The target was protein KilB from Streptomyces, or possibly one domain of it: MNQLWASLIGVVLGGGMSYLAQLTTARQAARTEDKRQATQLAEARRAERLDVIREFIQLAQQGIRLAEERYEALDWSSGRTPEWLAAERALVERLWICERMILVLIGPKLYQLAWDYASAVHHVLWEDLGEPEAAWNHLRGPMNIFLNAAHEKLG

Its binding site was a mostly helical surface, with exposed aromatic side chains among charged and polar ones. The starting binder was a 90-residue helical minibinder: GKERAQRERVREIRAFQREVRRKAREYAAGANPEDAEQIRSYAKHVIAFMDRQIARVRKPEIPEVEIELLRRAARDALDFFLDFLEVLAS

Modelled complex:
């Protein structure tokens, strides 16, 4: 009786301790994997936000170059060729899509500044300011406001 | 002709402006003070943008193809304002 009971107690205690050790190990592995996945997701989201901001800046820069092309023509009206208008339409569509991505991925405050900057780009595309330097001067304020706010969001 | 197209597009853009004002009042009334001010500020900028499109559409020398581009720009500005309101309210 004593030898049998001692053996049964040993098996029960050993099995219980092994089960608890396995459960603890599984919980630690699960917590480590959750932290790793959370870190990877955060890095992916930051990269996505950076990509959207970079694309918006590139599109705005293309808009400035497209506006400068108007001053290379004989006069302002002749600079609005069918090719120029097609380029303007394509650029504005991409710019406005990129703004929506800023709204969804980053938030409404940066979106409003992006809209103001894009609206200034549209203004210099459609208004004769006399010379390219005037177009650049018109864009500098909205551009700097957007860039400063984007810097804070990427921080 | 072209004059009729100009009048019709101006009327459309003014309808977009009325919708901006209507939606701005609706959403600002239900928003906290900070959000309400952001809504009003953005609406003012969108309406000003639409005013510039109206002025361009009214130019007598404007090619007919440009009238549609300017109307579309005004429509997109309305749609972007409405998207902004939905995100802010969510």
């Amino acid at each position: 009786m004593n030898q049998l009971w001692a053996s049964l107690i040993g098996v029960v205690l050993g099995g219980g301790m092994s089960y608890l050790a396995q459960l603890t190990t599984a919980r630690q592995a699960a917590r480590t994997e959750d932290k790793r996945q959370a870190t990877q997701l955060a890095e992916a989201r930051r990269a996505e936000r950076l990509d959207v901001i970079r694309e918006f800046i590139q599109l705005a820069q293309q808009g400035i170059r497209l506006a400068e092309e108007r001053y290379e023509a004989l006069d302002w009206s002749s600079g609005r060729t069918p090719e120029w208008l097609a380029a303007e339409r394509a650029l504005v569509e991409r710019l406005w899509i990129c703004e929506r991505m800023i709204l969804v991925l980053i938030g409404p405050k940066l979106y409003q500044l992006a809209w103001d900057y894009a609206s200034a780009v549209h203004h210099v595309l459609w208004e004769d300011l006399g010379e390219p330097e005037a177009a650049w001067n018109h864009l500098r304020g909205p551009m700097n406001i957007f860039l400063n706010a984007a810097h804070e969001k990427l921080g | 002709g072209k004059e009729r197209a100009q009048r019709e597009r101006v009327r459309e853009i003014r309808a977009f402006q009325r919708e901006v004002r209507r939606k701005a009042r609706e959403y600002a009334a239900g928003a906290n003070p900070e959000d309400a001010e952001q809504i009003r500020s953005y609406a003012k900028h969108v309406i000003a943008f639409m005013d510039r499109q109206i002025a361009r559409v009214r130019k007598p020398e404007i090619p007919e193809v440009e009238i549609e581009l300017l109307r579309r720009a005004a429509r997109d500005a309305l749609d972007f304002f409405l998207d902004f309101l939905e995100v802010l309210a969510s």

All structures and outcomes here were computed predictions, not experimental measurements.

On the binder's second helix, Y42, V46 and F49 gathered around target W115, while R56 paired with target E127. On its third helix, E66, L69 and L70 met target W126, F80 lay against target W96 and R100, and F84 covered target P108 and Y111. Each trial modified the reference, meaning the best design so far, and was ranked against it.

Trial 1 was F49G/F84G, and binding was expected to fall far below the starting design's. Binder F49 had rested against target W96, W115 and H122. Glycine removed both rings and probably loosened both helices, but no reliable complex emerged, and neither mutation could be blamed alone.

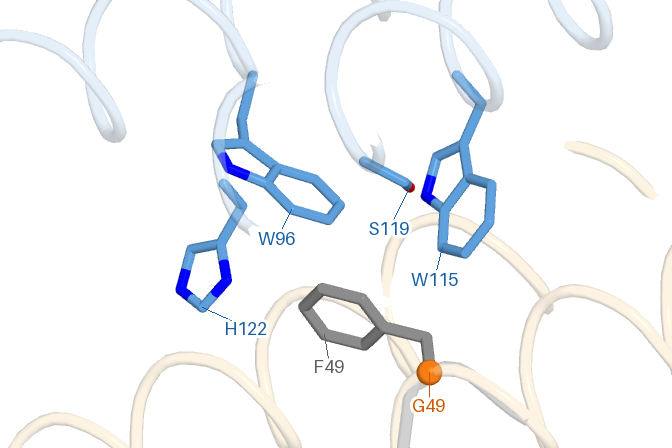
F49G laid onto the reference pose, with the old side chain in gray, the new residue in orange and target W96, W115, S119 and H122 in blue. Dashes in these pictures mark polar contacts in a single prediction; the discussion ignores those that don't recur across predictions.

Trial 2 was E12R/Q38F/A73S/F80G, and its predicted effect was weaker binding. Binder F38 settled against target P108 and Q112, and binder S73 hydrogen-bonded to target H122, while position 12 made no lasting contact. Those gains may have been outweighed by losing the F80 ring and the salt bridge from binder R72 to target E93.

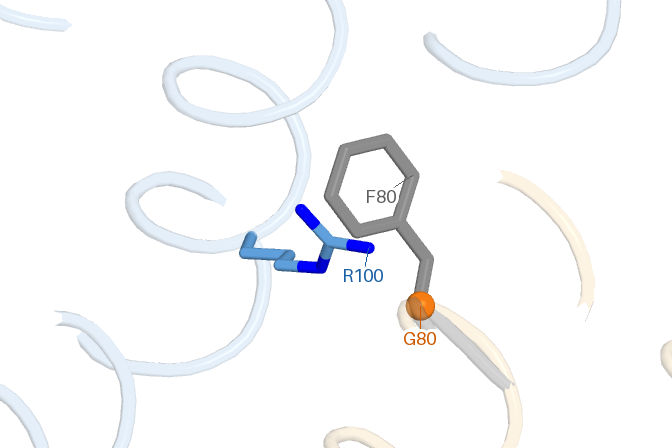
F80G near target R100, with the old binder laid onto the new pose.

In trial 3, E66L/A77F/F80I/D83E ranked far below the reference for predicted binding. Binder E66 and D83 had formed salt bridges with target R80 and R100, respectively. Leucine could not keep the first, and a ring at binder position 77 may have crowded target W96 and W115, though there was no dependable pose to check.

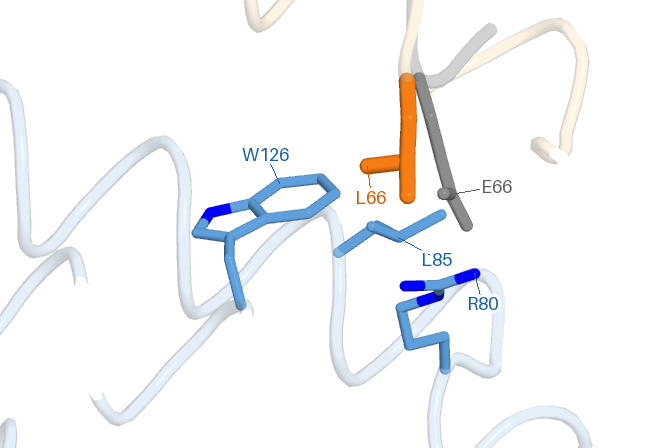
E66L laid onto the reference pose beside target R80, L85 and W126.

With R9L/A73S in trial 4, the reference was predicted to remain much the better binder. Binder R9, on the first helix, had no stable target contact, and A73 only grazed target H122. The variant could not be placed reliably, and these contacts did not explain so large a drop.

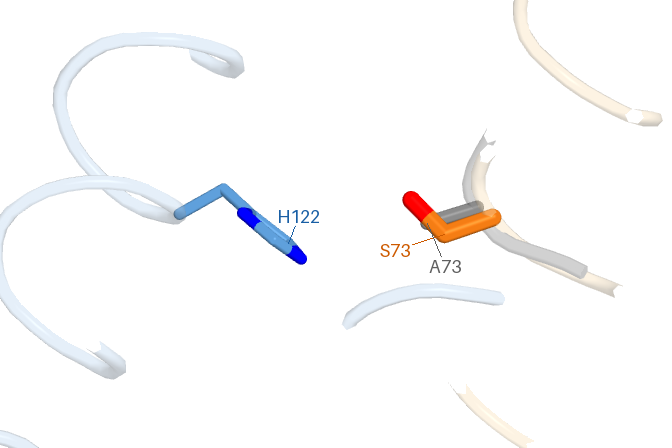
A73S laid onto the reference pose beside target H122.

Trial 5, S41L/E66Q/R72T/F81L, was modelled as a severely compromised binder. Binder S41 and F81 had been marginal contacts, but E66 and R72 had paired with target R80 and E93. Neutralizing them was a plausible cost, although the new binding geometry was uncertain.

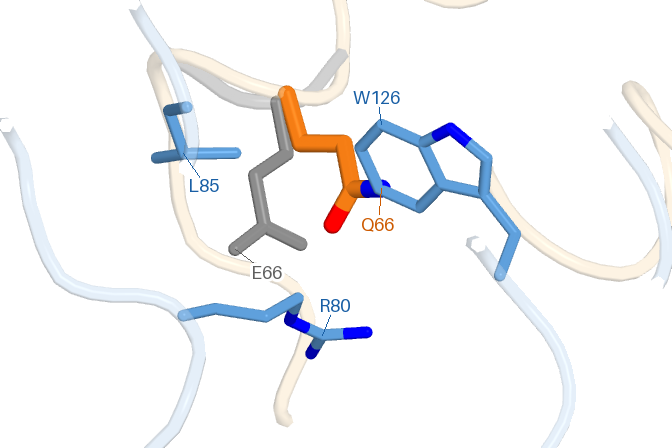
E66Q laid onto the reference pose beside target R80, L85 and W126.

Trial 6 was Y42F alone, and binding was expected to increase greatly over the reference. The ring kept its place against target Y111, Q112 and W115 but lost its hydrogen bond to Y111, while binder S41 gained one to target Q112. Burying a hydroxyl means stripping away its water, and the original bond may not have repaid that cost. This variant became the reference.

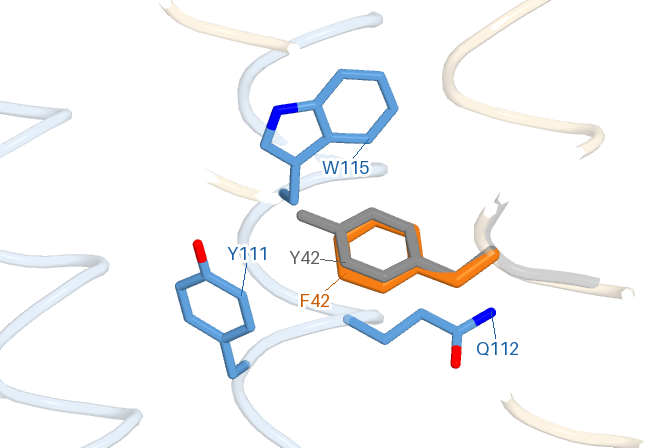
Y42F beside target Y111, Q112 and W115.

In trial 7, the expected effect of D76Y/D83Y was much weaker binding. Binder D76 had touched target W96, and binder D83 had balanced the charge of target R100. No convincing pose remained, perhaps because the tyrosines removed that pairing and added too much bulk.

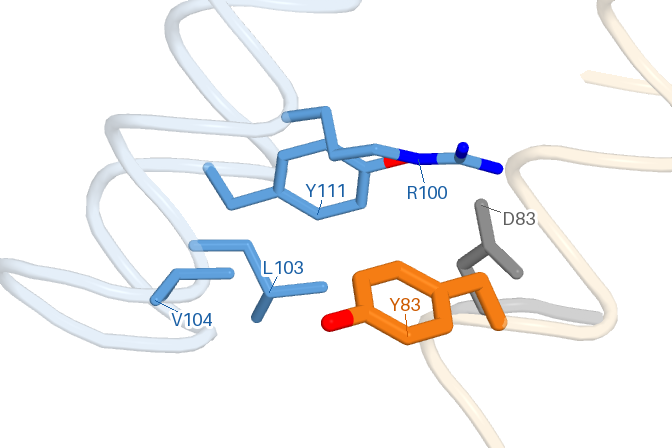
D83Y beside target R100, L103, V104 and Y111.

Benchmarked against the reference, F42S/D83Q in trial 8 ranked far lower for predicted binding. Binder S42 hydrogen-bonded to target Q112 but could not cover Y111 and W115 as the ring had. Binder Q83 only brushed target R100, with no salt bridge, and binder F80 lost its packing against target W96 and R100. The damage thus appeared to spread beyond the mutated positions.

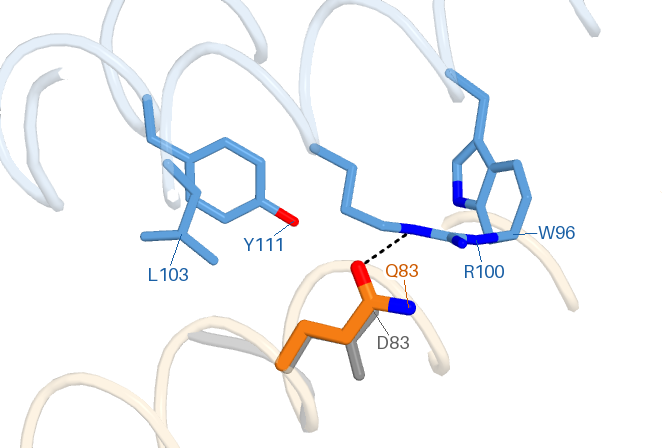
D83Q beside target W96, R100, L103 and Y111.

With H45R/E66D in trial 9, the reference was predicted to be outperformed. Binder H45 had hydrogen-bonded to target D116; arginine made a salt bridge there and also hydrogen-bonded to target Q112, which binder S41 released. The shorter binder D66 lost touch with target L85 but still held R80 and W126. The added charge pair was a plausible benefit, though it was not tested separately. Both mutations were carried forward.

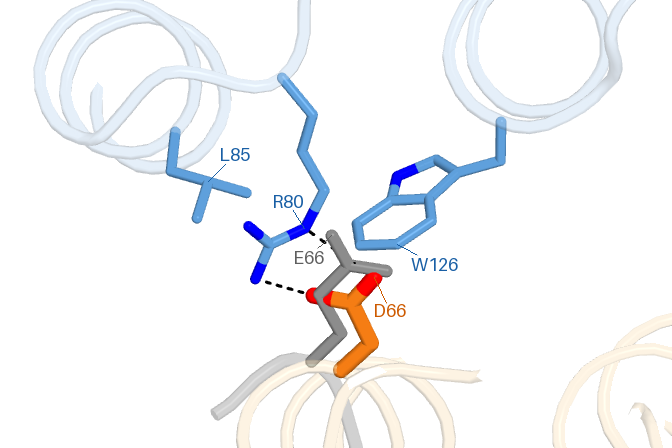
E66D beside target R80, L85 and W126.

Trial 10, F42Y/Q53N/D66S/L69E, behaved in the prediction as a far poorer binder, with no trustworthy pose. It restored the less favored tyrosine and removed the acid facing target R80. It also put a charge where binder L69 had nestled against target L85, R89 and W126. Any of these could have hurt, whereas binder Q53 had only skimmed target H122.

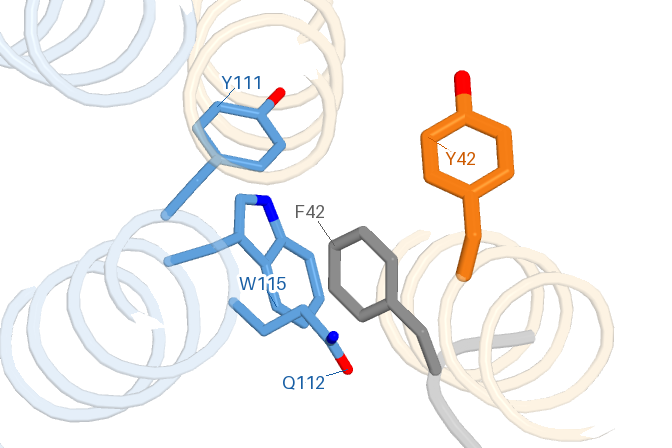
F42Y laid onto the reference pose beside target Y111, Q112 and W115.

Once F49M/D66W was introduced in trial 11, binding was expected to decrease sharply. Binder F49 had sat against target W115, S119 and H122, and binder D66 had paired with target R80. The binder adopted a different pose in which neither new residue made steady contact, suggesting that the flat ring, the small acid or both had helped position it.

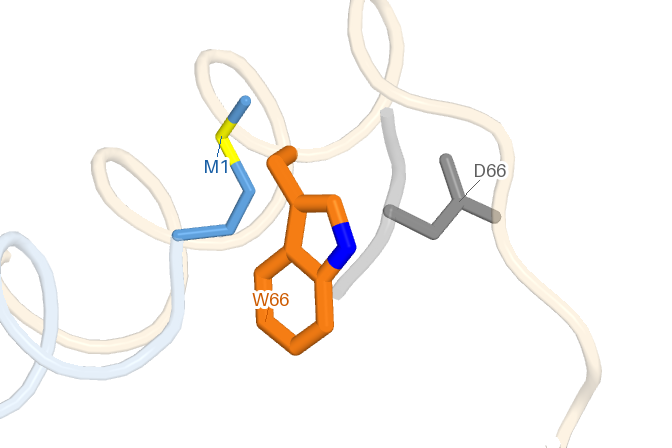
D66W with target M1, the old binder laid onto the new pose.

Trial 12 was R56D/L70I, and the predicted result was much weaker binding. Binder R56 had hydrogen-bonded to target H123, leaned on W126 and paired with E127, which an aspartate would tend to repel. Branching closer to the backbone at binder position 70 may also have spoiled the fit against target W126. Without a reliable pose, both explanations remained inferences.

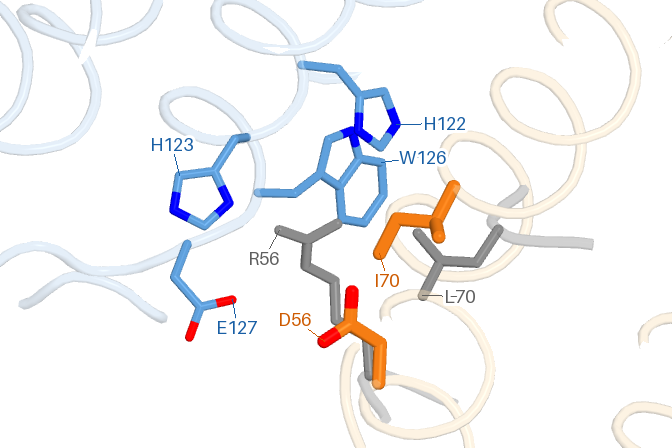
R56D/L70I laid onto the reference pose beside target H122, H123, W126 and E127.

In trial 13, D66L/F80H ranked below the reference for computed binding. Binder L66 lay against target R80, L85 and W126 but gave up the salt bridge. Binder H80 kept the old ring's neighbors, reached target E99 and added side-chain hydrogen bonds to target R100 and Y111. The lost charge pair, or the cost of burying a polar ring, may have outweighed the extra contacts.

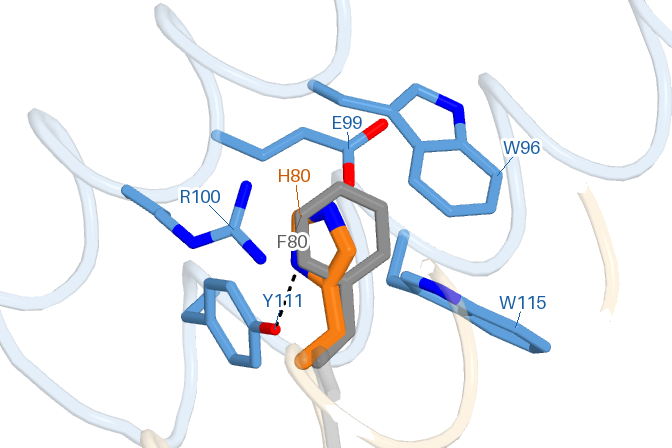
F80H beside target W96, E99, R100, Y111 and W115.

Against E34N/F42L/A73L/D79E in trial 14, the reference was predicted to be the better binder by far. The mutations removed binder E34's charge pairing with target K109 and the ring facing target Y111 and W115. They also enlarged binder residues that had lightly touched target H122 and R100. The complex was too uncertain to distinguish lost contacts from crowding.

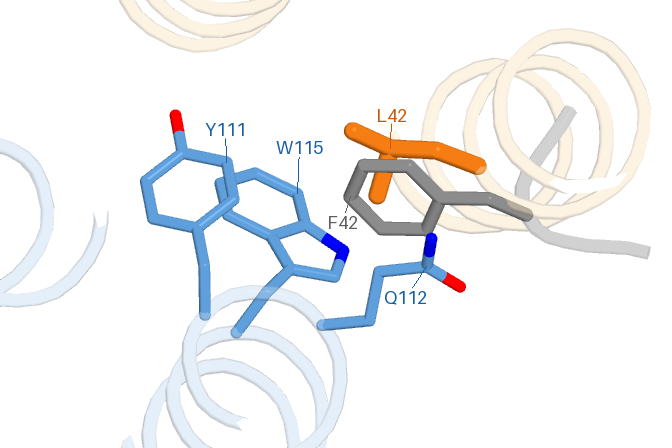
F42L beside target Y111, Q112 and W115.

Trial 15, R72L/D76N, was modelled as an improved binder. Although binder R72 had paired with target E93 in the starting design, in the reference it sat near the like charge of target R89. Leucine presumably relieved that repulsion while making only slight contact with target W96. Binder N76 rested more fully on W96 than the aspartate had and hydrogen-bonded to target R100. Either mutation could have helped, and both entered the reference.

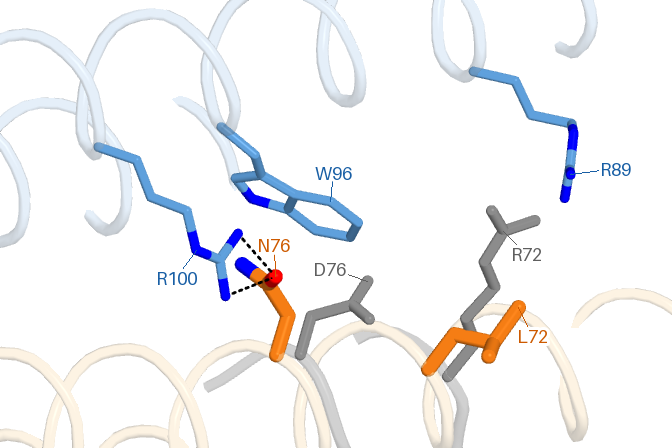
R72L/D76N beside target R89, W96 and R100.

With K59R/N76H/F80G/V87I in trial 16, binding was expected to increase over the reference. In a binder loop, R59 kept the lysine's salt bridge to target E127, and binder I87 kept the valine's contacts with target L103 and P108. Binder H76 stayed on target W96 but lost the hydrogen bond to R100, while binder G80 retained only its backbone hydrogen bond to target Y111.

Elsewhere, binder R56, D83 and L88 gained packing against target E127, R100 and P108, respectively. Removing the ring may have let the helices settle differently, but F80G had also appeared in the lower-ranked trial 2, so it could not be called beneficial by itself. All four mutations were kept.

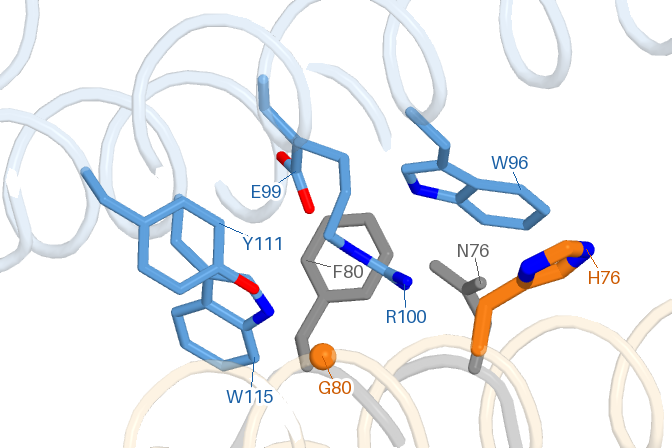
N76H/F80G beside target W96, E99, R100, Y111 and W115.

The trial 16 variant was the best overall, with a confidently modelled interface and predicted binding far above the start. It carried Y42F/H45R/K59R/E66D/R72L/D76H/F80G/V87I: GKERAQRERVREIRAFQREVRRKAREYAAGANPEDAEQIRSFAKRVIAFMDRQIARVRRPEIPEVDIELLRLAARHALDGFLDFLEILAS

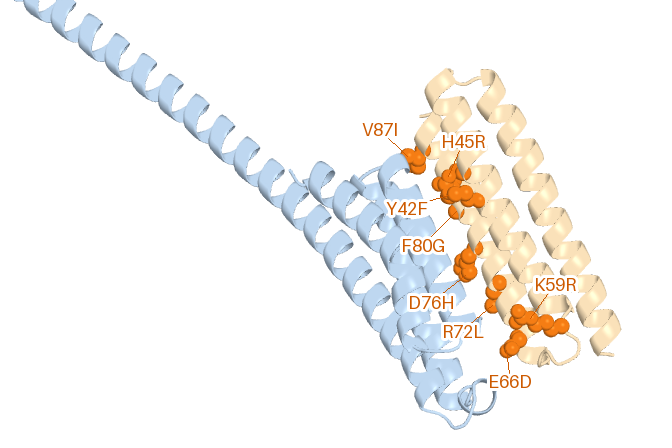
The final complex, with the target in pale blue, the binder in pale orange and side chains that differ from the start as orange spheres.

For a binder to this site, the predictions favored a hydrophobic center. The clearest preference was phenylalanine over tyrosine at binder position 42, facing target Y111 and W115, since that mutation was tested alone. Around it, the best design kept binder V46 and F49 on target W115, binder F84 on target P108 and Y111, leucines 69 and 70 on target W126, and aliphatic residues 87 and 88 on target P108.

They also favored complementary charges around that center: arginine at binder position 45 for target D116, basic residues at 56 and 59 for target E127, and acids at 34, 66 and 83 for target K109, R80 and R100. Near target W96, the preferred binder combination was an uncharged 72, a small 73 and asparagine or histidine at 76, with the ring at 80 dispensable in the final setting. The changes to avoid, judging mostly from combined mutations, were stripping the rings from binder positions 42, 49 and 84, removing the acids at 66 and 83, and placing an acid at 56 or 69.